# Reading a Nanobody Interface with Cystatin-B

Target, the cysteine protease inhibitor cystatin-B: MSDVICGGWSKTKKADEQTQKICENVKNQVEKEPQKNYAEFHAVEYRSQVVAGINYLIKVHVGGTNYLHLMVLHELPCNAGQEVVTGVQEHHHKDDPLVPF

Starting binder, a 122-residue nanobody (VHH): QVQLVETGGGLVQAGGSLRLSCAASGNISNILMTGWYRQAPGKQRELVAAILSDDNTAYADSVQGRFTISRDNAKNAVYLQMNSLTPEDTAVYFCNAVQLLWGSSYKLEPYWGQGTQVTVSS

A model of the two together, with the target as the first chain:
Amino acid sequence: MSDVICGGWSKTKKADEQTQKICENVKNQVEKEPQKNYAEFHAVEYRSQVVAGINYLIKVHVGGTNYLHLMVLHELPCNAGQEVVTGVQEHHHKDDPLVPF
Amino acid sequence: QVQLVETGGGLVQAGGSLRLSCAASGNISNILMTGWYRQAPGKQRELVAAILSDDNTAYADSVQGRFTISRDNAKNAVYLQMNSLTPEDTAVYFCNAVQLLWGSSYKLEPYWGQGTQVTVSS
Repeated sequence: MSDVICGGWSKTKKADEQTQKICENVKNQVEKEPQKNYAEFHAVEYRSQVVAGINYLIKVHVGGTNYLHLMVLHELPCNAGQEVVTGVQEHHHKDDPLVPF
Repeated sequence: QVQLVETGGGLVQAGGSLRLSCAASGNISNILMTGWYRQAPGKQRELVAAILSDDNTAYADSVQGRFTISRDNAKNAVYLQMNSLTPEDTAVYFCNAVQLLWGSSYKLEPYWGQGTQVTVSS
């Protein structure tokens, strides 16, 4: 019999240094699929969720009026500090709300 | 390094309450999550409750509504208030913290306390 951890998504919060470091760590995953090269990659806002790990949904400014929404999973127990990008939505705007996908 | 010390375990009758405390010391910057796990004899260790650095929380279904996790940042402590205890809650309870490190290498580093026994008698 397994017991399921029950976590909801947080409200949208301003990104902080930890959020930015998470984004920097997964940037190469985002750029490989699709093939991209972002000169700017600045976390702006995020939401968090506890699962069998921590889900982050992050708004990232990538230059001009262009934003990404990233879904990143920190698996627990973590292997060598790896995070996994589980989804990317492109072509968002600054004021688009963070909606789990 | 982070050191975690649990206190508050013991023997309690069914229906009773206990409050566990986890005190953290050492280099405690950038802890992303602190949680309570438990391990009953012959079972795998399971996550019971967690609190993130942004105060978001989660609970195992079996303890939802009975257990409350909270944090006191001034004391560098995390608490688990356990109410309406049953014999099924009998286990060793472990405090866990996950720290994000990003100096010369980027990694998530887990730390564990020694555990505290909780025994619920009928």

The site spans the target's N-terminal segment (D3 to K13), a helix face (E17, Q18, K21, I22, N25), part of its sheet (Y46, S48, V50, I54, H74) and the loop from L76 to E83. The binder meets it with its three variable loops, CDR1 to CDR3, and some framework residues. Numbering runs sequentially along each chain and follows no antibody scheme.

All structures and binding effects here are inferred by computation, not observed in experiments. Each variant is made from the baseline, the best design so far, and compared with it.

## I31F

What happens when I31 in the binder's CDR1 becomes phenylalanine?

Result: The change is predicted to be strongly deleterious and is dropped. I31 only grazes target Q18, yet the variant has no reliably modelled binding position. So slight a contact does not explain the loss, though the larger ring may disturb the shape of CDR1.

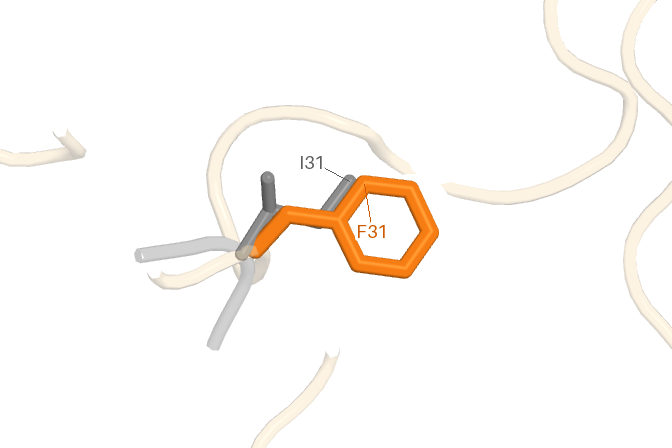
I31F is shown with the old side chain gray and the new one orange; target residues, blue in other close-ups, are too distant to be drawn. These views use one predicted model apiece and draw its polar contacts as dashes; the description keeps to bonds found in a majority of the models.

## L32W

How does tryptophan fare in place of L32 in CDR1?

Result: L32W is expected to reduce affinity sharply, so the baseline stands. Leucine rests against Q18 on the target helix, whereas with tryptophan the binder cannot be placed with confidence. The bulky indole may need more room than this spot offers.

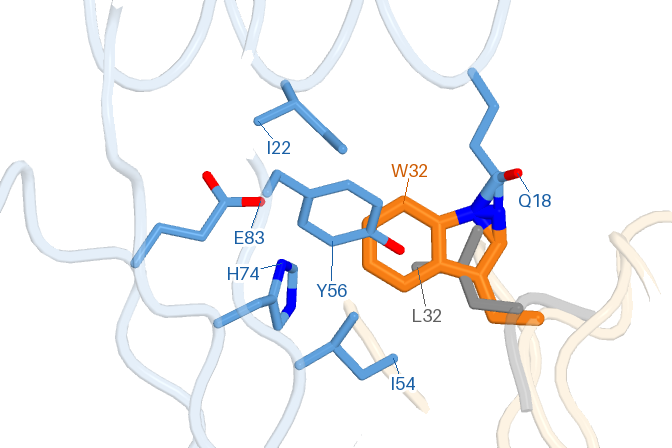
L32W is shown with target Q18, I22, I54, Y56, H74 and E83.

## A50T and D54I

What follows from pairing A50T with D54I in CDR2?

Result: The pair is computed to be highly unfavorable and is discarded. Binder A50 only brushes target V50, but binder D54 hydrogen bonds to target Y46 and S48 and meets K13 through packing, a backbone hydrogen bond and a salt bridge. No dependable complex emerges for the variant. Isoleucine cannot replace a carboxylate's polar bonds, which is a plausible cause, although A50T may contribute.

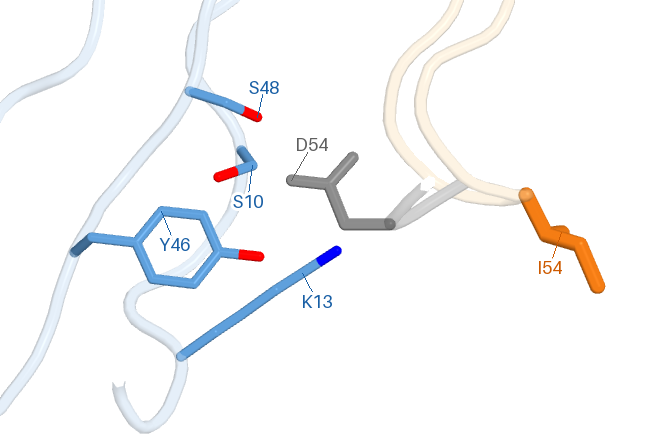
D54I, overlaid on the earlier design's pose, appears with target S10, K13, Y46 and S48.

## K107M

What is the effect of exchanging K107 in CDR3 for methionine?

Result: A large drop in affinity is expected, and the change is not kept. K107 has no lasting contact with the target, yet methionine leaves the binding arrangement uncertain. The contacts offer no explanation.

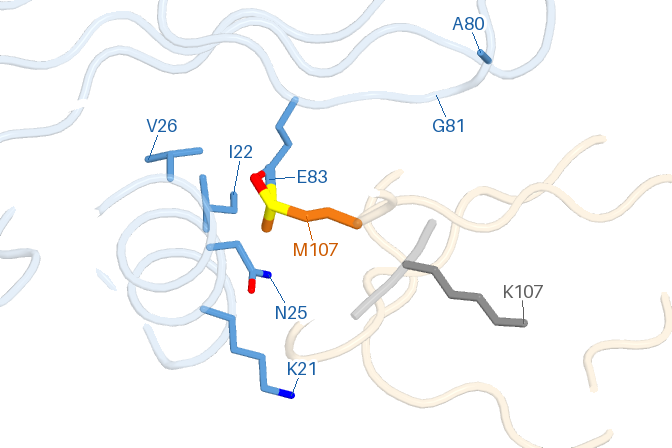
K107M is shown with target residues including K21, N25, A80 and E83.

## V98L and K107S

How do two CDR3 changes, V98L and K107S, perform together?

Result: They are predicted to be beneficial, and the variant becomes the baseline. V98 scarcely reaches target L76, while the longer leucine packs against it. Binder Y106 gains contact with target I22, and binder M33 loses its contact with L76. Like the lysine before it, S107 makes no steady contact.

Better hydrophobic packing at position 98 is a reasonable reading, though neither change is tested alone. Position 107 evidently does not require a positive charge.

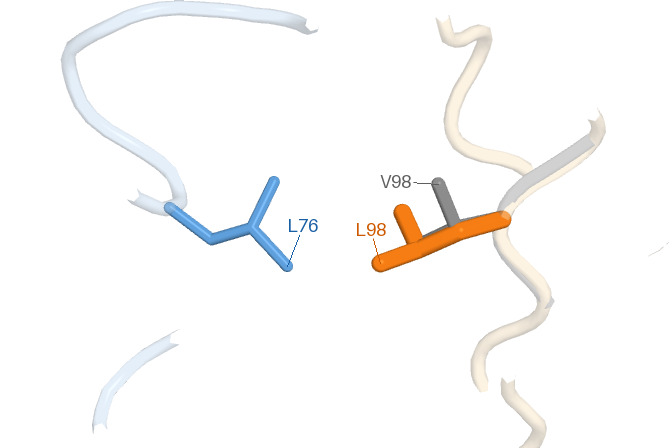
V98L is shown beside target L76.

## N30A and L100P

What comes of N30A in CDR1 combined with L100P in CDR3?

Result: This variant is computed to be very unfavorable and is set aside. N30 hydrogen bonds to target Q18, and L100 lightly touches target Q18, I22 and E83. After the changes, no convincing bound position is found. Alanine lacks the bonding amide and proline restricts the backbone, so either could be responsible.

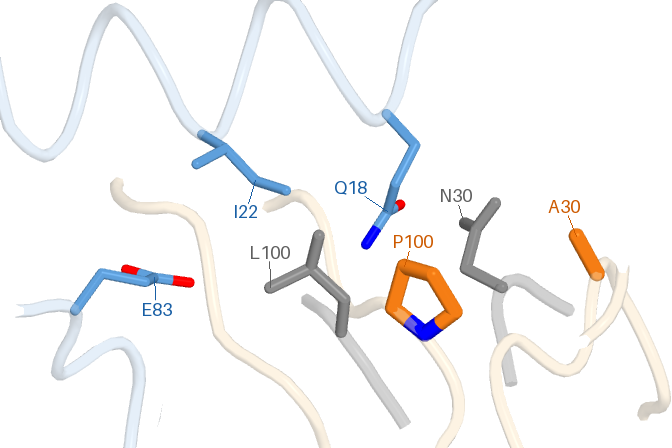
L100P and N30A appear with target Q18, I22 and E83.

## L98F and P110Y

How does CDR3 respond to two aromatic side chains, introduced by L98F and P110Y?

Result: The changes are expected to enhance affinity, and both join the baseline. Where L98 packs only against target L76, F98 also reaches I54 and H74. P110 has no steady contact, but Y110 lies against target L76, P77 and C78 and hydrogen bonds to the backbone of E75 and C78.

The phenyl ring seems to cover more of a largely hydrophobic patch, while tyrosine offers the loop both a ring and a hydroxyl. The credit belongs to the pair.

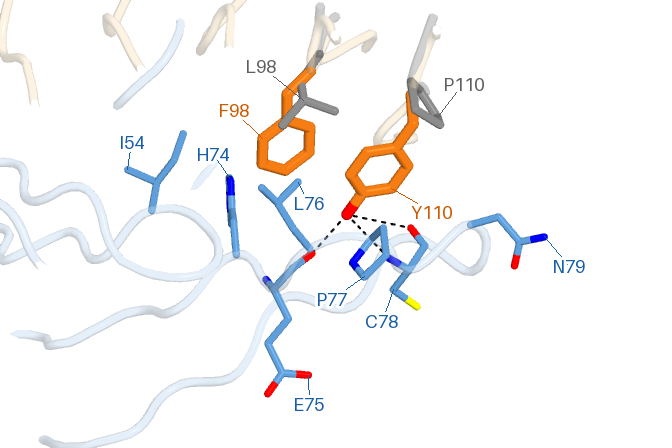
P110Y and L98F are shown with target I54 and the stretch from H74 to N79.

## L32F and Y106T

What do L32F in CDR1 and Y106T in CDR3 do together?

Result: They are predicted to be severely deleterious, and neither is retained. In the baseline, L32 contacts target Q18 and I54, while Y106 packs against target K21, I22, N25 and E83 and hydrogen bonds to E83. The variant yields no trustworthy complex. Threonine is probably too short to span those residues, and phenylalanine may crowd position 32.

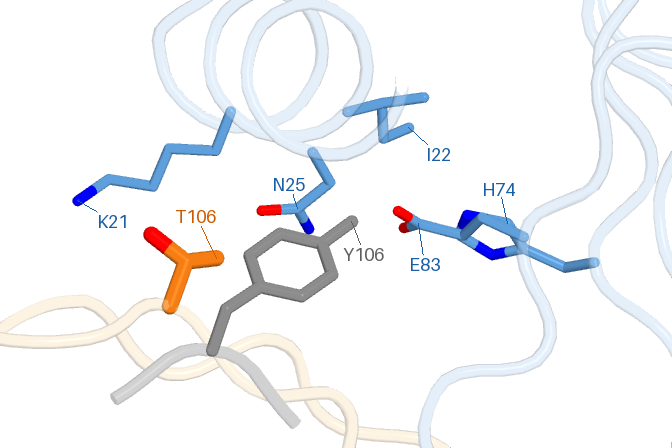
Y106T appears with target K21, I22, N25, H74 and E83.

## F98L and L108Y

What if CDR3 returns to leucine through F98L while taking on L108Y?

Result: The combination is computed to be unfavorable, leaving the baseline unchanged. L98 keeps target H74 and L76 but loses I54, as does binder L32. Y108 preserves leucine's packing against target H74, G81 and E83 and adds a hydrogen bond to E83. Binder Y110 trades its bond to the target's E75 backbone for one to H74. The new polar contacts apparently fail to offset thinner coverage of I54.

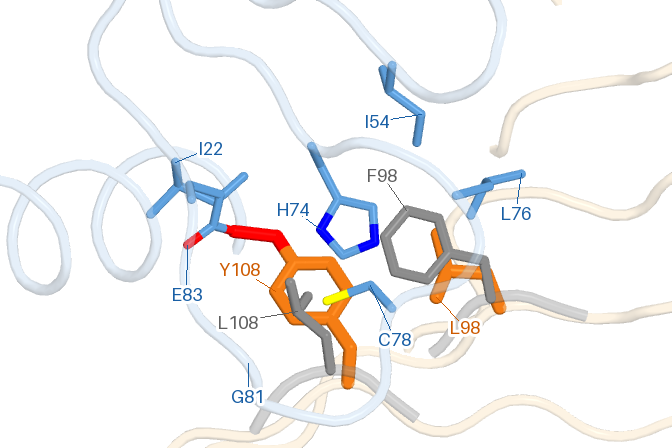
L108Y and F98L are shown with target residues including I54, H74, L76, G81 and E83.

## L100I and Y110T

Where do the CDR3 changes L100I and Y110T leave the design?

Result: They are expected to reduce affinity greatly and are rejected. T110 loses the tyrosine's packing against target L76 to C78, along with its hydrogen bonds to the target backbone. I100 gives up leucine's packing against target I22 and only skims Q18 and H74, while binder L108 loses H74. CDR3 appears to loosen at both helix and loop, but the two changes' shares cannot be separated.

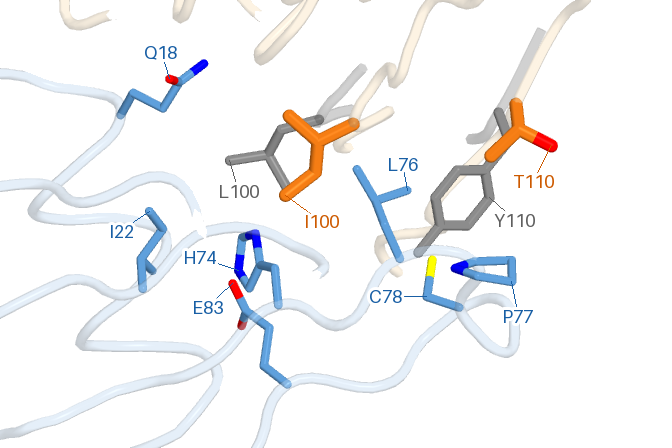
Y110T and L100I appear with target Q18, I22, H74, L76, P77, C78 and E83.

## L52F and Y106K

How does a variant with L52F in CDR2 and Y106K in CDR3 compare?

Result: It is computed to be far less favorable, so the baseline holds. L52 sits on target V50 and I54, and Y106 links the target helix to E83, but the variant's placement is unresolved. Lysine could in principle pair with E83, yet it lacks the ring and may be repelled by target K21. Phenylalanine might also overfill the space at position 52.

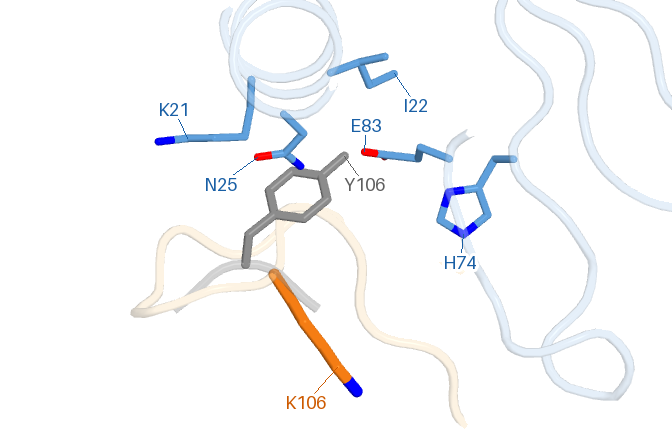
Y106K is shown with target K21, I22, N25, H74 and E83.

## A58G

What does removing a methyl group from CDR2 through A58G do?

Result: A58G is predicted to be beneficial and enters the baseline. Alanine packs against target I5 and V50, whereas glycine only brushes I5, G7 and V50. Elsewhere, binder D61 regains a backbone-to-backbone hydrogen bond with target V4 that the starting design also has. Binder W102 gains a hydrogen bond to target E17, and binder Y110 loses its bond to the E75 backbone.

Glycine's small size or flexibility may let the target's N-terminal segment settle more comfortably against the framework.

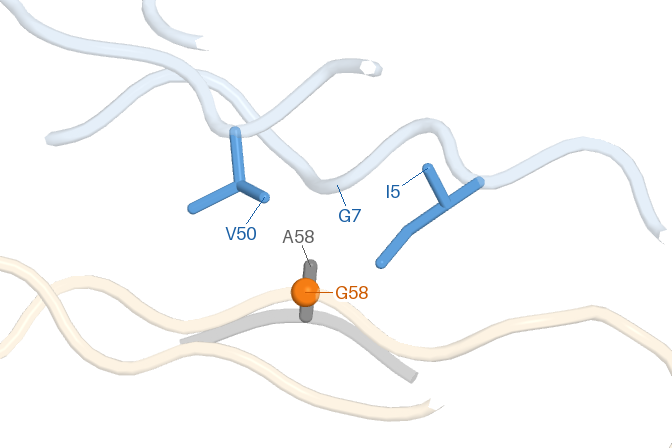
A58G appears with target I5, G7 and V50.

## L32I and D54Y

What is the outcome of L32I in CDR1 alongside D54Y in CDR2?

Result: The pair is predicted to be strongly deleterious and is not carried forward. I32 keeps target Q18 and adds target I54. Binder Y54 still lies against target K13, but loses aspartate's hydrogen bonds to K13, Y46 and S48 and its packing against Y46. Binder N56 also loses its bond to the backbone of target G8. The broken polar network is the likelier cause, though D54Y is not tested alone.

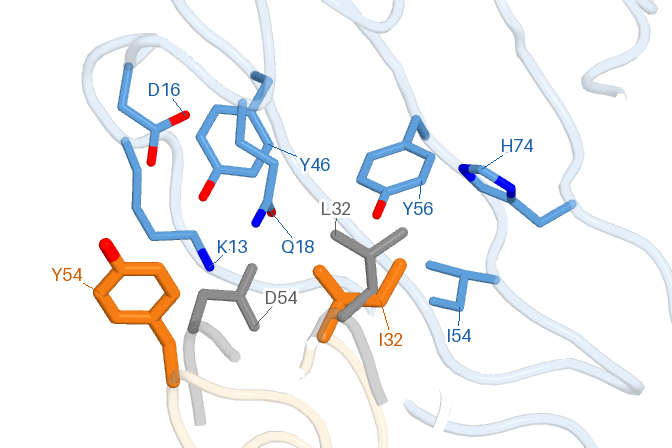
D54Y and L32I are shown with target residues including K13, Q18, Y46 and I54.

## L100Q

How does a polar glutamine serve in place of L100 in CDR3?

Result: L100Q is expected to reduce affinity, so leucine stays. In this baseline, L100 makes only glancing contact with target Q18 and I22. Glutamine packs against Q18 and hydrogen bonds to its backbone, while binder M33 loses target L76. The local gains do not account for the outcome, but the lost packing or the cost of removing water from an amide might.

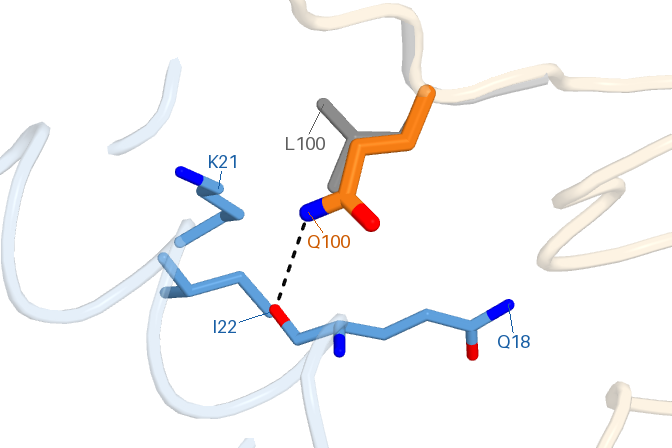
L100Q appears with target Q18, K21 and I22.

## L52I and Y59W

What happens when CDR2 carries both L52I and Y59W?

Result: The variant is computed to be unfavorable and is passed over. I52 contacts target V50 and I54, just as leucine does. Y59 skims target V4, I5 and C6, whereas W59 packs against C6 and forms a backbone-to-backbone hydrogen bond with it. These contacts leave the decline unexplained, though either new side chain could introduce strain.

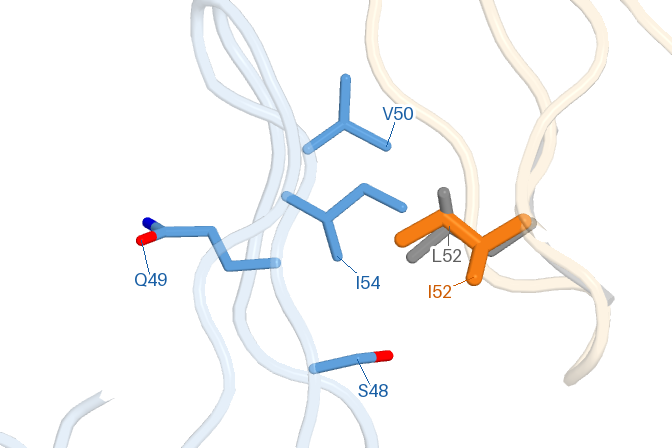
L52I is shown with target S48, Q49, V50 and I54.

## I28T and N30G

What difference do I28T and N30G make in CDR1?

Result: Together they are predicted to be about neutral, and the baseline is retained. Position 28 has no steady target contact with either side chain. In this baseline N30 only grazes target Q18, as does G30, so there seems to be little interaction to lose.

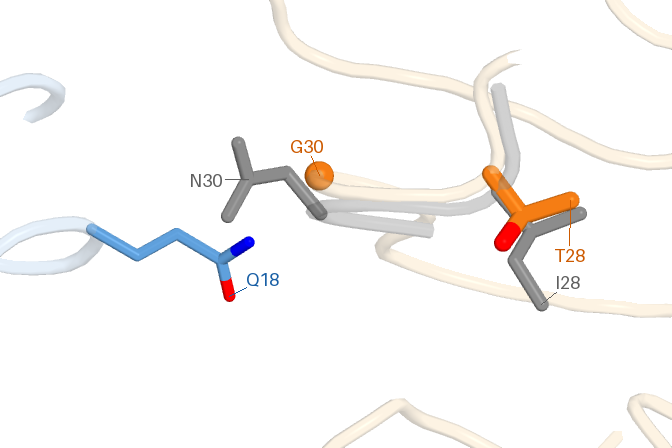
N30G and I28T appear with target Q18.

## The design with A58G, V98F, K107S and P110Y

The best design overall is computed to be far more favorable than the start.

Its sequence is: QVQLVETGGGLVQAGGSLRLSCAASGNISNILMTGWYRQAPGKQRELVAAILSDDNTGYADSVQGRFTISRDNAKNAVYLQMNSLTPEDTAVYFCNAFQLLWGSSYSLEYYWGQGTQVTVSS

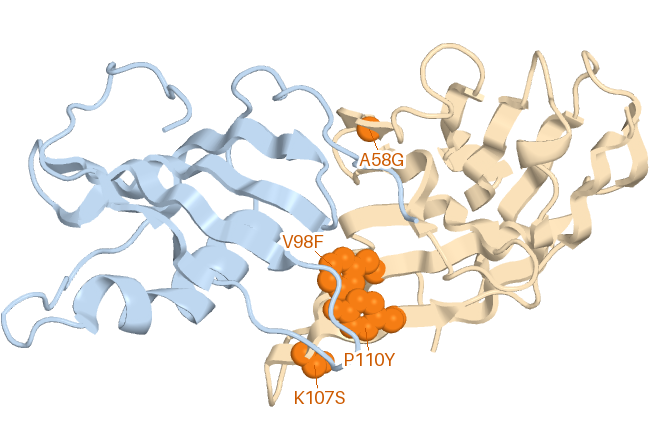
The whole complex is shown with the target pale blue, the binder pale orange and the side chains that differ from the start as orange spheres.

## What cystatin-B wants from a binder

On the target's sheet and neighboring loop, the predictions favor hydrophobic cover. Binder L52 lies over target V50 and I54, with M33 over I54 and L76, an aromatic F98 across I54, H74 and L76, and L108 against H74, G81 and Q82. Tyrosine is favored at binder position 110, though only paired changes support it and its contacts shift, ending on target A80.

Along the helix, the favored design places binder L32 against target Q18 and the rings of W102 and Y106 against target K21, with hydrogen bonds to E17 and E83 respectively. Short polar side chains, binder D54 and N56, suit the patch formed by target G8, K13, Y46 and S48. By the N-terminal segment, the predictions prefer glycine at binder position 58, while framework L47, D61 and S62 hold target I5, V4 and D3.

The single changes to avoid are I31F, L32W, L100Q and K107M. Replacing binder L52, D54 or Y106 is also disfavored, although that evidence comes from paired changes. Overall, the predictions favor extending hydrophobic packing while preserving the existing polar network, and an added hydrogen bond alone does not ensure a better design.